# Changing an antibody Fv against ribosomal protein L38e

An arginine stood out from a helix of our target, ribosomal protein L38e from leotiomyceta, with tryptophan, methionine and tyrosine side chains of an antibody Fv gathered around it. Every structure here was computed, and every verdict on binding was inferred from those structures, never measured.

The target sequence, possibly one domain of the protein, was: MPSQVTDIKEFIEICRRKDASSAHVKKTSPQQIKFKVRCNRYLYTLVLKDQDKAEKLKQSLPPSLTISDVPKKNQKGKRVAK

The starting Fv was: VH: QVQLQQSGPELVRPGASVKMSCKASGYDFTSYWMHWVKQRPGQALEWIGMILPLVDSPTLNQKFRGKATLNVDKSSNTAYMQLSSLTSEDSAVYYCARLKGKDTYWGQGTTLTVSS VL: DIQMTQSPASLSASVGETVTITCRASENIKNFLTWYQQKQGKSPQLLVYNANNLGEGVPSRFSGSGSGTQFSLKINSLQPEDFGGYFCQHGLYPPYTFGGGTKLEVK

A model of the two together, with the target as the first chain:
Amino acid sequence: MPSQVTDIKEFIEICRRKDASSAHVKKTSPQQIKFKVRCNRYLYTLVLKDQDKAEKLKQSLPPSLTISDVPKKNQKGKRVAK
Amino acid sequence: QVQLQQSGPELVRPGASVKMSCKASGYDFTSYWMHWVKQRPGQALEWIGMILPLVDSPTLNQKFRGKATLNVDKSSNTAYMQLSSLTSEDSAVYYCARLKGKDTYWGQGTTLTVSS
Amino acid sequence: DIQMTQSPASLSASVGETVTITCRASENIKNFLTWYQQKQGKSPQLLVYNANNLGEGVPSRFSGSGSGTQFSLKINSLQPEDFGGYFCQHGLYPPYTFGGGTKLEVK
Repeated sequence: MPSQVTDIKEFIEICRRKDASSAHVKKTSPQQIKFKVRCNRYLYTLVLKDQDKAEKLKQSLPPSLTISDVPKKNQKGKRVAK
Repeated sequence: QVQLQQSGPELVRPGASVKMSCKASGYDFTSYWMHWVKQRPGQALEWIGMILPLVDSPTLNQKFRGKATLNVDKSSNTAYMQLSSLTSEDSAVYYCARLKGKDTYWGQGTTLTVSS
Repeated sequence: DIQMTQSPASLSASVGETVTITCRASENIKNFLTWYQQKQGKSPQLLVYNANNLGEGVPSRFSGSGSGTQFSLKINSLQPEDFGGYFCQHGLYPPYTFGGGTKLEVK
């Protein structure tokens, strides 16, 4: 089940839990970067506006956590509109 | 050239508190966890805890809850550890370290002697 | 908490011998196991990370192996500079506990 987290400290603690299995980072706009961490029961989401802080958070995540970048959706499906 | 420079040796009486420092250089201090480790003479290493300067977020080994307090000063790239209610069991060398795979660095250690 | 059991606690060997030190974790830690060397009176130094990767400048006579709960550090053809302390540490989740250590002494 999705769960939104607003506190970056809380998100960091969730990422270091035993049941945290994977994380996804998606830049949805220049001022919106979403981090998602998959745990047994929940998908936790943190939204950041500061790209510098987002890069520092990405560096601080545990190496045992599989991290992937999620590509921007819908831009590649517009093949016919030339 | 990552360096972790720790404060000098301390000689203190039982019941007192002490605050030791670890000054970091050569990397982005805010992005990496700073770990603290205790070693009594001839003994194994004990993990005390760690702190992430980015968000000033400590994580302590439960064994050291109430004994150790971790802080950072981002403006001086310095991590601090305070030990309270000192006893002879606290006499040890204390290390700060950045522990991250191949990018692992240790301070030189701070010797604490607690004697009556 | 994950307990790390390291053996032997002490070991005597001669220059040129091959020795093996072991570390057992109380639960599966995958490959998140680090080995350190500590000379007397000095800070620990990285030897092996992620179970089997040598740190920068570490001689190839050192090797790490294992995964899950059982790990080994092997030192081929001991040199005089290899005598000292050795410690393992897990990196899976806090607390990041250490093994009890092994003192490697010249025979």

Numbering runs sequentially along each chain. Binder residues are marked heavy-chain or light-chain, and all others belong to the target. Our arginine, Arg16, shared its helix with Ile8, Lys9, Ile12 and Glu13. A second helical stretch ran from Lys53 to Ser60, while Lys18, Pro63 and Ser64 lay in loops. A script chose the changes, and each trial was compared with the parent, the best design up to then.

1. We began with phenylalanine in place of heavy-chain Tyr32 in CDR-H1 and valine in place of heavy-chain Leu54 in CDR-H2. The tyrosine had packed against Gln59 and hydrogen-bonded to it, and the leucine had rested on Lys56. Following these changes, the complex showed greatly impaired predicted binding. The variant could not be placed reliably on the target. A hydroxyl was gone and a hydrophobic side chain was shorter, but neither could be blamed alone.

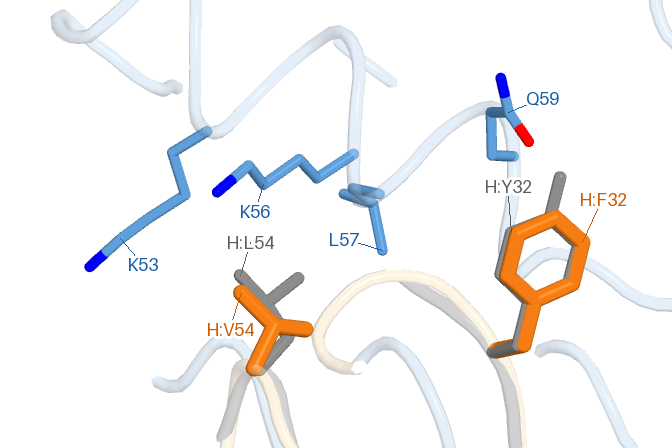
Heavy-chain Val54 and Phe32, laid onto the parent's pose near target Lys53, Lys56, Leu57 and Gln59, with old side chains gray, new ones orange and target residues blue. These views use one predicted model apiece and draw its polar contacts as dashes; the discussion ignores those that don't recur across predictions.

2. Next came aspartate in place of heavy-chain Ser31, which had packed on Gln59, and alanine in place of heavy-chain Ser57, which had lain against Lys9. The prediction placed this pair below the parent. Again no trustworthy pose emerged, so there were no contacts to explain the decline.

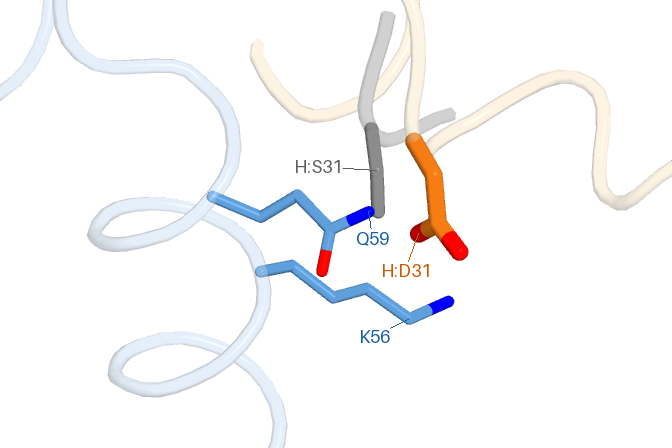
Aspartate in place of heavy-chain Ser31, with target Lys56 and Gln59.

3. In CDR-L3, glycine went in place of light-chain Tyr93 and tryptophan in place of light-chain Tyr96. The first tyrosine had packed on Lys18, and the second had hydrogen-bonded to Arg16. With these changes built in, the target was expected to find the Fv a looser partner. Neither new residue held a steady contact, although heavy-chain Thr59 now leaned on Arg16. Glycine has no side chain to lay along a lysine, and tryptophan lacks tyrosine's hydroxyl, so either loss may have contributed.

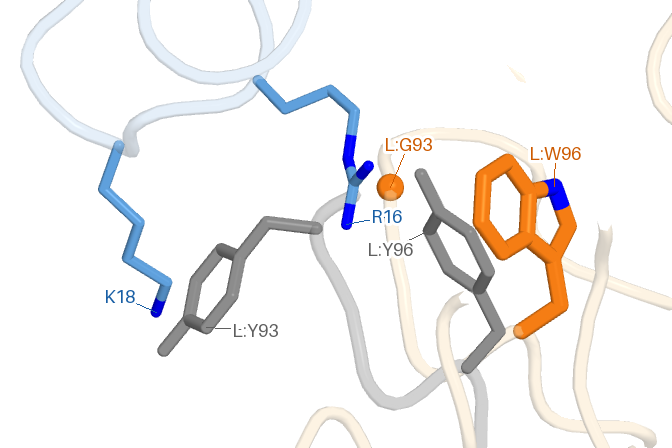
Glycine and tryptophan in place of light-chain Tyr93 and Tyr96, with target Arg16 and Lys18.

4. In CDR-L1, arginine went in place of light-chain Lys30, which had no lasting contact, and leucine in place of light-chain Phe32, which had covered Pro63 and Ser64. Predicted binding by this variant surpassed that of the parent, and both changes were carried forward. The arginine hydrogen-bonded to the backbone of Ser64, while the leucine kept the packing the ring had provided. Arginine's long reach and multiple donors plausibly suited an exposed loop backbone, though the two changes were not separated.

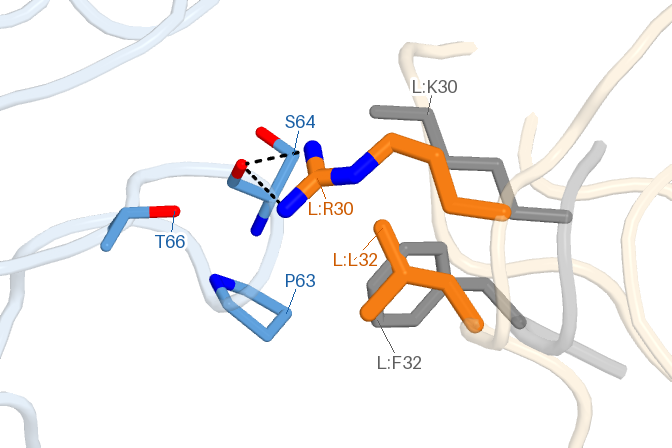
Leucine and arginine in place of light-chain Phe32 and Lys30, with target Pro63, Ser64 and Thr66.

5. This trial put leucine in place of heavy-chain Trp33 and glutamine in place of heavy-chain Asp56. The tryptophan had packed on Ile12 and Arg16 and hydrogen-bonded to the backbone of Ser60, whereas the aspartate had only grazed Lys9. Introduced together, the changes gave a predicted affinity that was severely compromised. The leucine merely brushed Arg16 and Ser60, the glutamine stayed marginal, and heavy-chain Val55 lost Ile12. The missing indole was the likelier cause, since leucine can neither span the two helices as broadly nor donate a side-chain hydrogen bond.

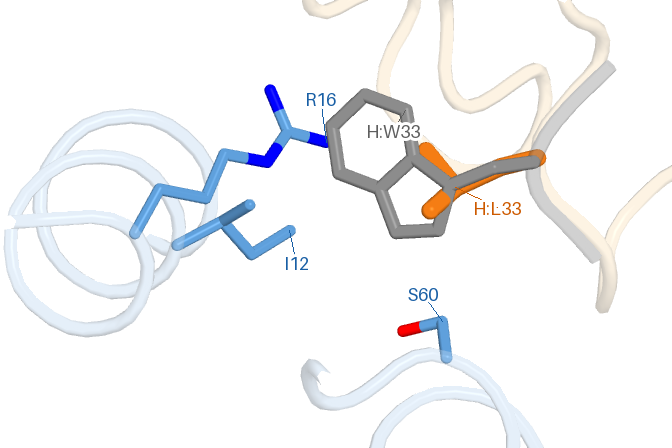
Leucine in place of heavy-chain Trp33, with target Ile12, Arg16 and Ser60.

6. We then had leucine in place of heavy-chain Asp28, which had just reached Lys56, and isoleucine in place of heavy-chain Leu52, which in this parent sat against Ile12 and Ser60. Following these changes, modelled binding was sharply impaired. No dependable pose was found. Removing an acid near a lysine could have hurt, as could branching a side chain closer to its backbone, but both remained conjecture.

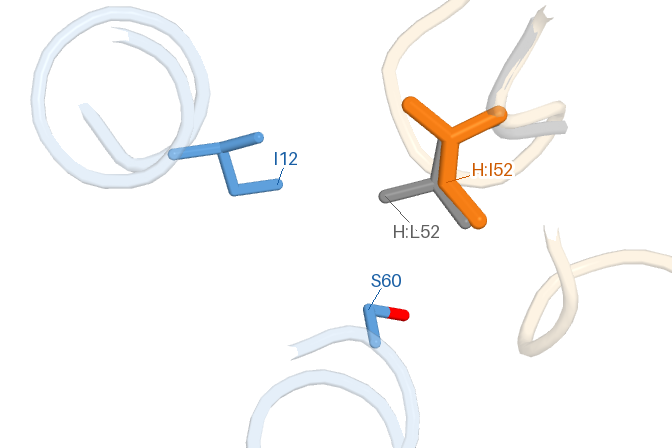
Isoleucine in place of heavy-chain Leu52, with target Ile12 and Ser60.

7. Here asparagine went in place of heavy-chain Tyr32, the partner of Gln59, and leucine in place of heavy-chain Ser57, which had touched only Lys9. The prediction put this variant above the parent, and it became the new parent. The leucine spread across Lys9, Ile12 and Glu13. The asparagine made no steady contact, but heavy-chain Ser31 traded its packing on Gln59 for a hydrogen bond. Heavy-chain Val55 left Ile12 and gained a backbone hydrogen bond to Lys9. Broader nonpolar coverage of that helix probably helped, and the tyrosine was evidently dispensable in this combination.

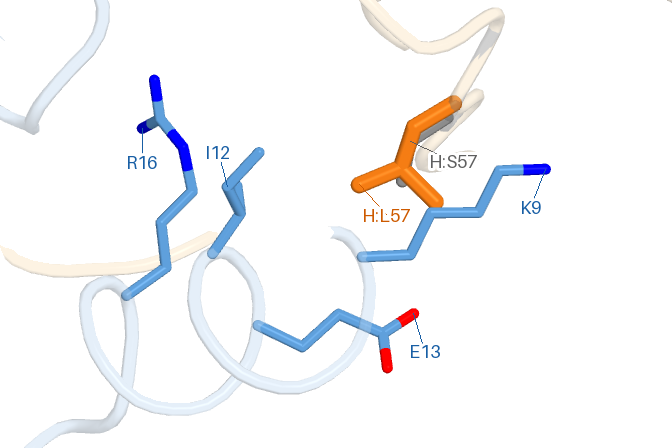
Leucine in place of heavy-chain Ser57, with target Lys9, Ile12, Glu13 and Arg16.

8. Arginine now went in place of heavy-chain Leu57, which lay across Lys9, Ile12 and Glu13, and aspartate in place of light-chain Tyr96, still hydrogen-bonded to Arg16. So altered, the Fv was predicted to be a looser partner. The arginine formed a salt bridge with Glu13 but abandoned Lys9 and Ile12, and the aspartate scarcely reached Arg16. Heavy-chain Leu52 and Val55 picked up Ile12, although the valine lost its bond to Lys9. An exposed salt bridge apparently did not repay the lost packing and hydrogen bonds.

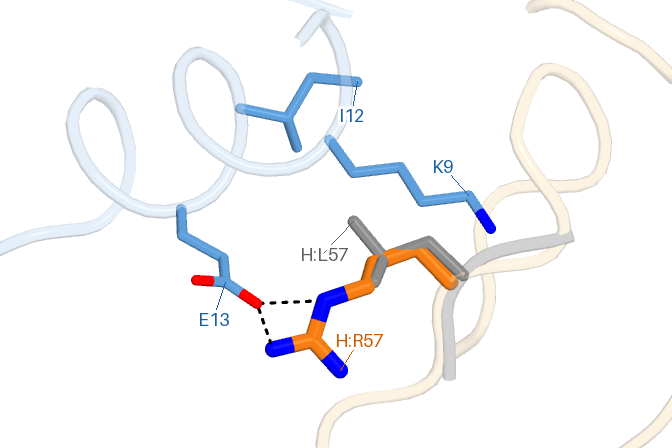
Arginine in place of heavy-chain Leu57, with target Lys9, Ile12 and Glu13.

9. Back in CDR-H1, lysine went in place of heavy-chain Asp28, by now salt-bridged to Lys56. Asparagine went in place of heavy-chain Ser31, which packed on Lys56 and bonded to Gln59. Computed binding by the variant trailed that of the parent. The new lysine found no stable partner, and heavy-chain Thr30 lost its hydrogen bond to Lys56. The asparagine stayed on Lys56 and bonded to Ser60 through its backbone. Reversing the charge beside a target lysine seemed the most likely problem.

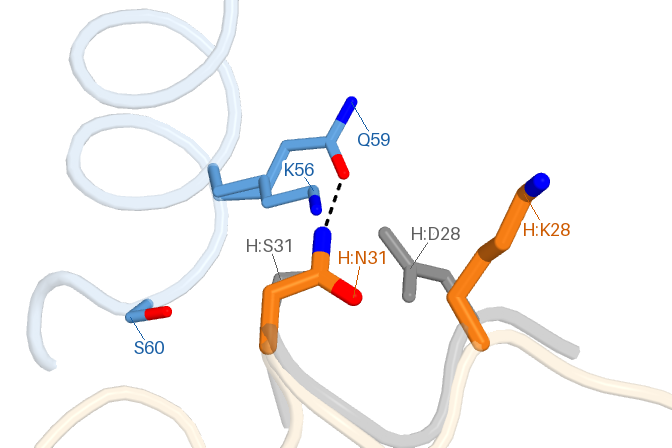
Asparagine and lysine in place of heavy-chain Ser31 and Asp28, with target Lys56, Gln59 and Ser60.

10. Glutamate went in place of heavy-chain Thr30, which had hydrogen-bonded to Lys56, and arginine in place of light-chain Gly91, which had hardly met Ser64. Together they gave an improved predicted affinity, and both were kept. The glutamate packed along Lys56 and formed a salt bridge with it, while the arginine lay against Pro63. Heavy-chain Trp33 added packing on Ser60, and heavy-chain Thr59 packed on Arg16 and hydrogen-bonded to it. Heavy-chain Ser31 and light-chain Tyr96 gave up their bonds to Gln59 and Arg16, respectively. Charge pairing and fuller coverage of the loop could each have contributed.

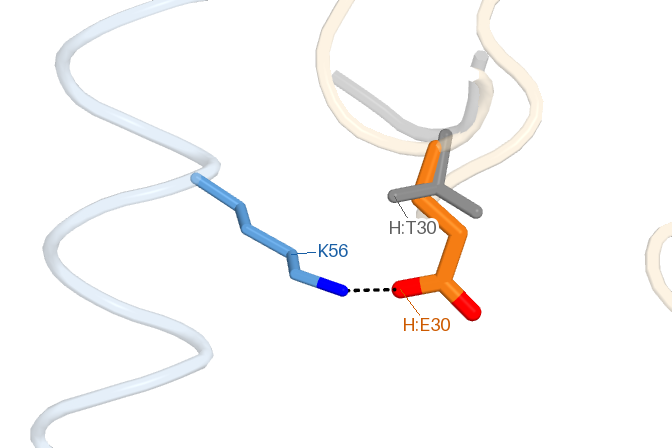
Glutamate in place of heavy-chain Thr30, with target Lys56.

11. This trial placed glycine in place of both heavy-chain Glu30 and heavy-chain Ser31. Each had packed on Lys56, the glutamate with a salt bridge as well. Following these changes, predicted binding was essentially unchanged, and the parent stayed. Heavy-chain Gly30 only skimmed Lys56, but heavy-chain Gly31 made a backbone-to-backbone hydrogen bond with Ser60. Heavy-chain Asp28 gained packing on Lys56 and Gln59 and a hydrogen bond to the latter. The loop seemed able to compensate, so the glutamate's salt bridge was not indispensable.

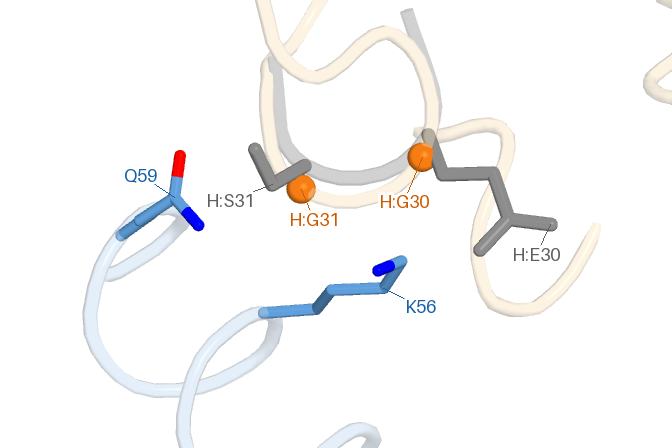
Glycines in place of heavy-chain Ser31 and Glu30, with target Lys56 and Gln59.

12. Isoleucine went in place of light-chain Leu92, whose backbone had bonded to Ser64, and leucine in place of light-chain Tyr93, which had rested on Lys18. The prediction placed the pair about level with the parent, and neither was kept. The isoleucine made only glancing contact with Ser64, and heavy-chain Trp33 lost its packing on Arg16, yet the new leucine still lay on Lys18. That lysine appeared to accept an aliphatic neighbour as well as a ring.

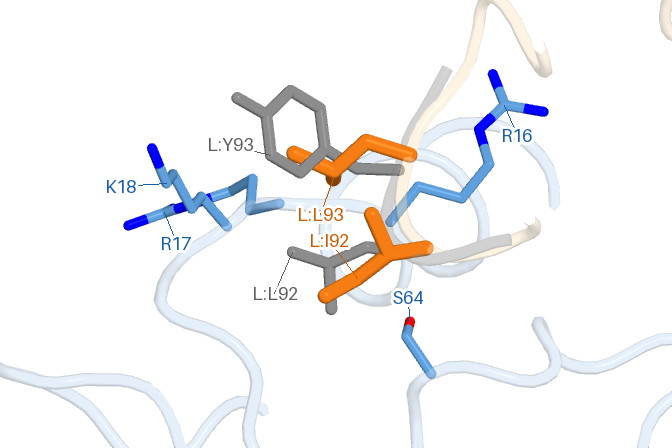
Leucine and isoleucine in place of light-chain Tyr93 and Leu92, with target Arg16, Arg17, Lys18 and Ser64.

13. In CDR-H2, isoleucine went in place of heavy-chain Leu52, which packed on Ser60, and glutamine in place of heavy-chain Leu54, which packed on Lys56 and target Leu57. With these built in, the target was expected to hold the Fv more loosely. The isoleucine retained Ser60. The glutamine stayed on Lys56 and bonded to the backbone of Lys53, but it left target Leu57, and heavy-chain Glu30 lost its salt bridge. A polar amide may have suited this nonpolar spot poorly, though isoleucine had now appeared in two losing pairs.

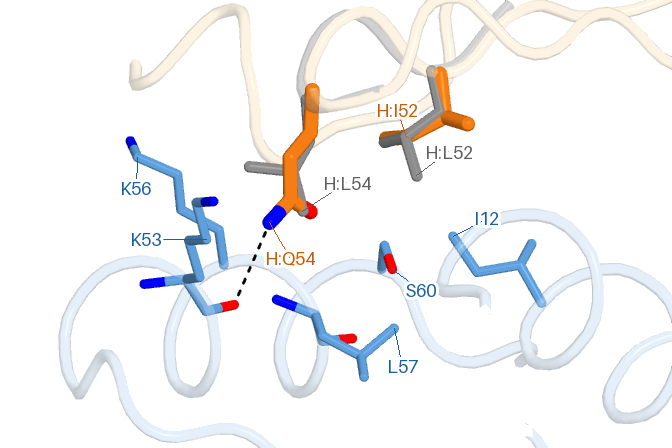
Glutamine and isoleucine in place of heavy-chain Leu54 and Leu52, with target Ile12, Lys53, Lys56, Leu57 and Ser60.

14. Threonine went in place of heavy-chain Ser31, which lay on Lys56, and lysine in place of light-chain Arg91, which lay on Pro63. Modelled binding by this variant fell behind that of the parent. The threonine kept Lys56 and added hydrogen bonds to Gln59 and, through its backbone, Ser60. The lysine left Pro63 and only brushed Ser64. Heavy-chain Leu52 gained Ile12, but heavy-chain Asp28 lost its salt bridge, heavy-chain Trp33 its packing on Ser60, and heavy-chain Leu54 its packing on target Leu57. These scattered losses presumably outweighed the new bonds.

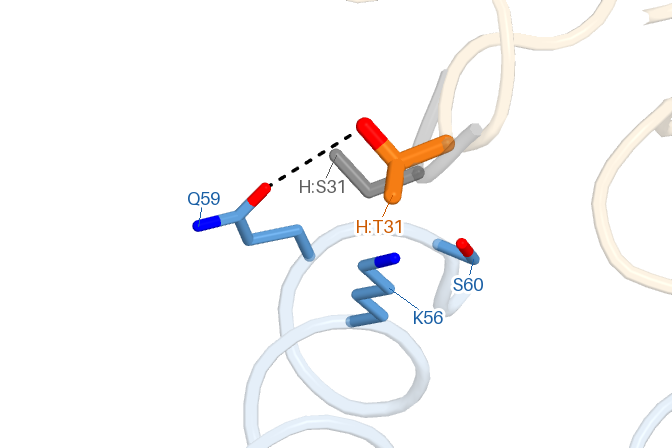
Threonine in place of heavy-chain Ser31, with target Lys56, Gln59 and Ser60.

15. Alanine went in place of heavy-chain Ser31, still against Lys56, and serine in place of light-chain Tyr96, which no longer held a steady contact. Introduced together, they left predicted affinity roughly conserved, and the parent was retained. The alanine packed on Lys56 and Gln59, the new serine stayed out of contact, and light-chain Leu92 lost its backbone bond to Ser64. Neither original side chain seemed essential in this setting.

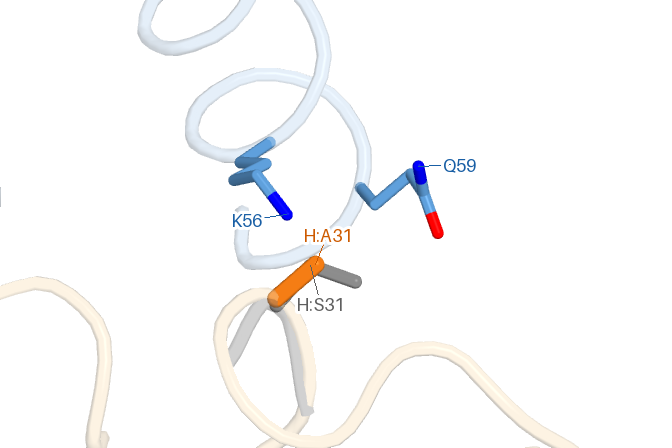
Alanine in place of heavy-chain Ser31, with target Lys56 and Gln59.

The best design was the one from trial 10, carrying heavy-chain Glu30, Asn32 and Leu57 and light-chain Arg30, Leu32 and Arg91. Its interface was modelled with confidence, and its predicted binding was far better than at the start.

Its sequence was: VH: QVQLQQSGPELVRPGASVKMSCKASGYDFESNWMHWVKQRPGQALEWIGMILPLVDLPTLNQKFRGKATLNVDKSSNTAYMQLSSLTSEDSAVYYCARLKGKDTYWGQGTTLTVSS VL: DIQMTQSPASLSASVGETVTITCRASENIRNLLTWYQQKQGKSPQLLVYNANNLGEGVPSRFSGSGSGTQFSLKINSLQPEDFGGYFCQHRLYPPYTFGGGTKLEVK

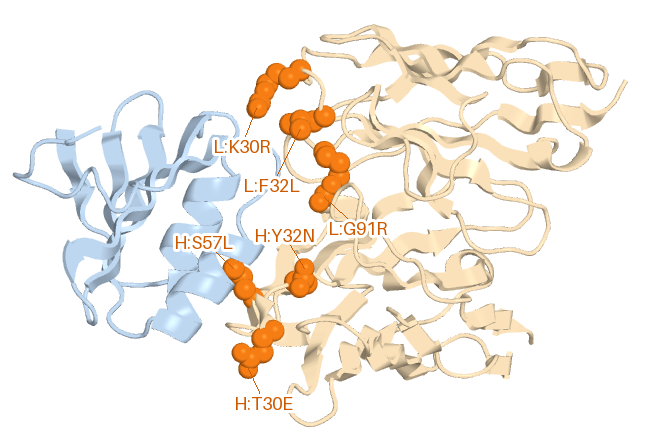
The whole final complex, with the target pale blue, the binder pale orange and side chains that differ from the start as orange spheres.

So what did this target want? Bearing in mind that changes always came in pairs, the predictions favored a hydrophobic centre, with heavy-chain Trp33 bridging Ile12, Arg16 and Ser60, heavy-chain Leu52 and Leu54 on the second helix, and heavy-chain Leu57 over Lys9 and Ile12. They favored acidic character near Lys56, from heavy-chain Asp28 and, less essentially, heavy-chain Glu30. At Pro63 and Ser64, they favored the reach of light-chain Arg30 and Arg91, with light-chain Leu32 packing alongside. Lys18 accepted tyrosine or leucine at light-chain position 93, and heavy-chain position 31 tolerated glycine, alanine or serine.

The predictions argued against shrinking the tryptophan, replacing the CDR-H2 leucines with beta-branched or polar residues, putting positive charge beside Lys56, and giving up established packing for a new salt bridge or hydrogen bond.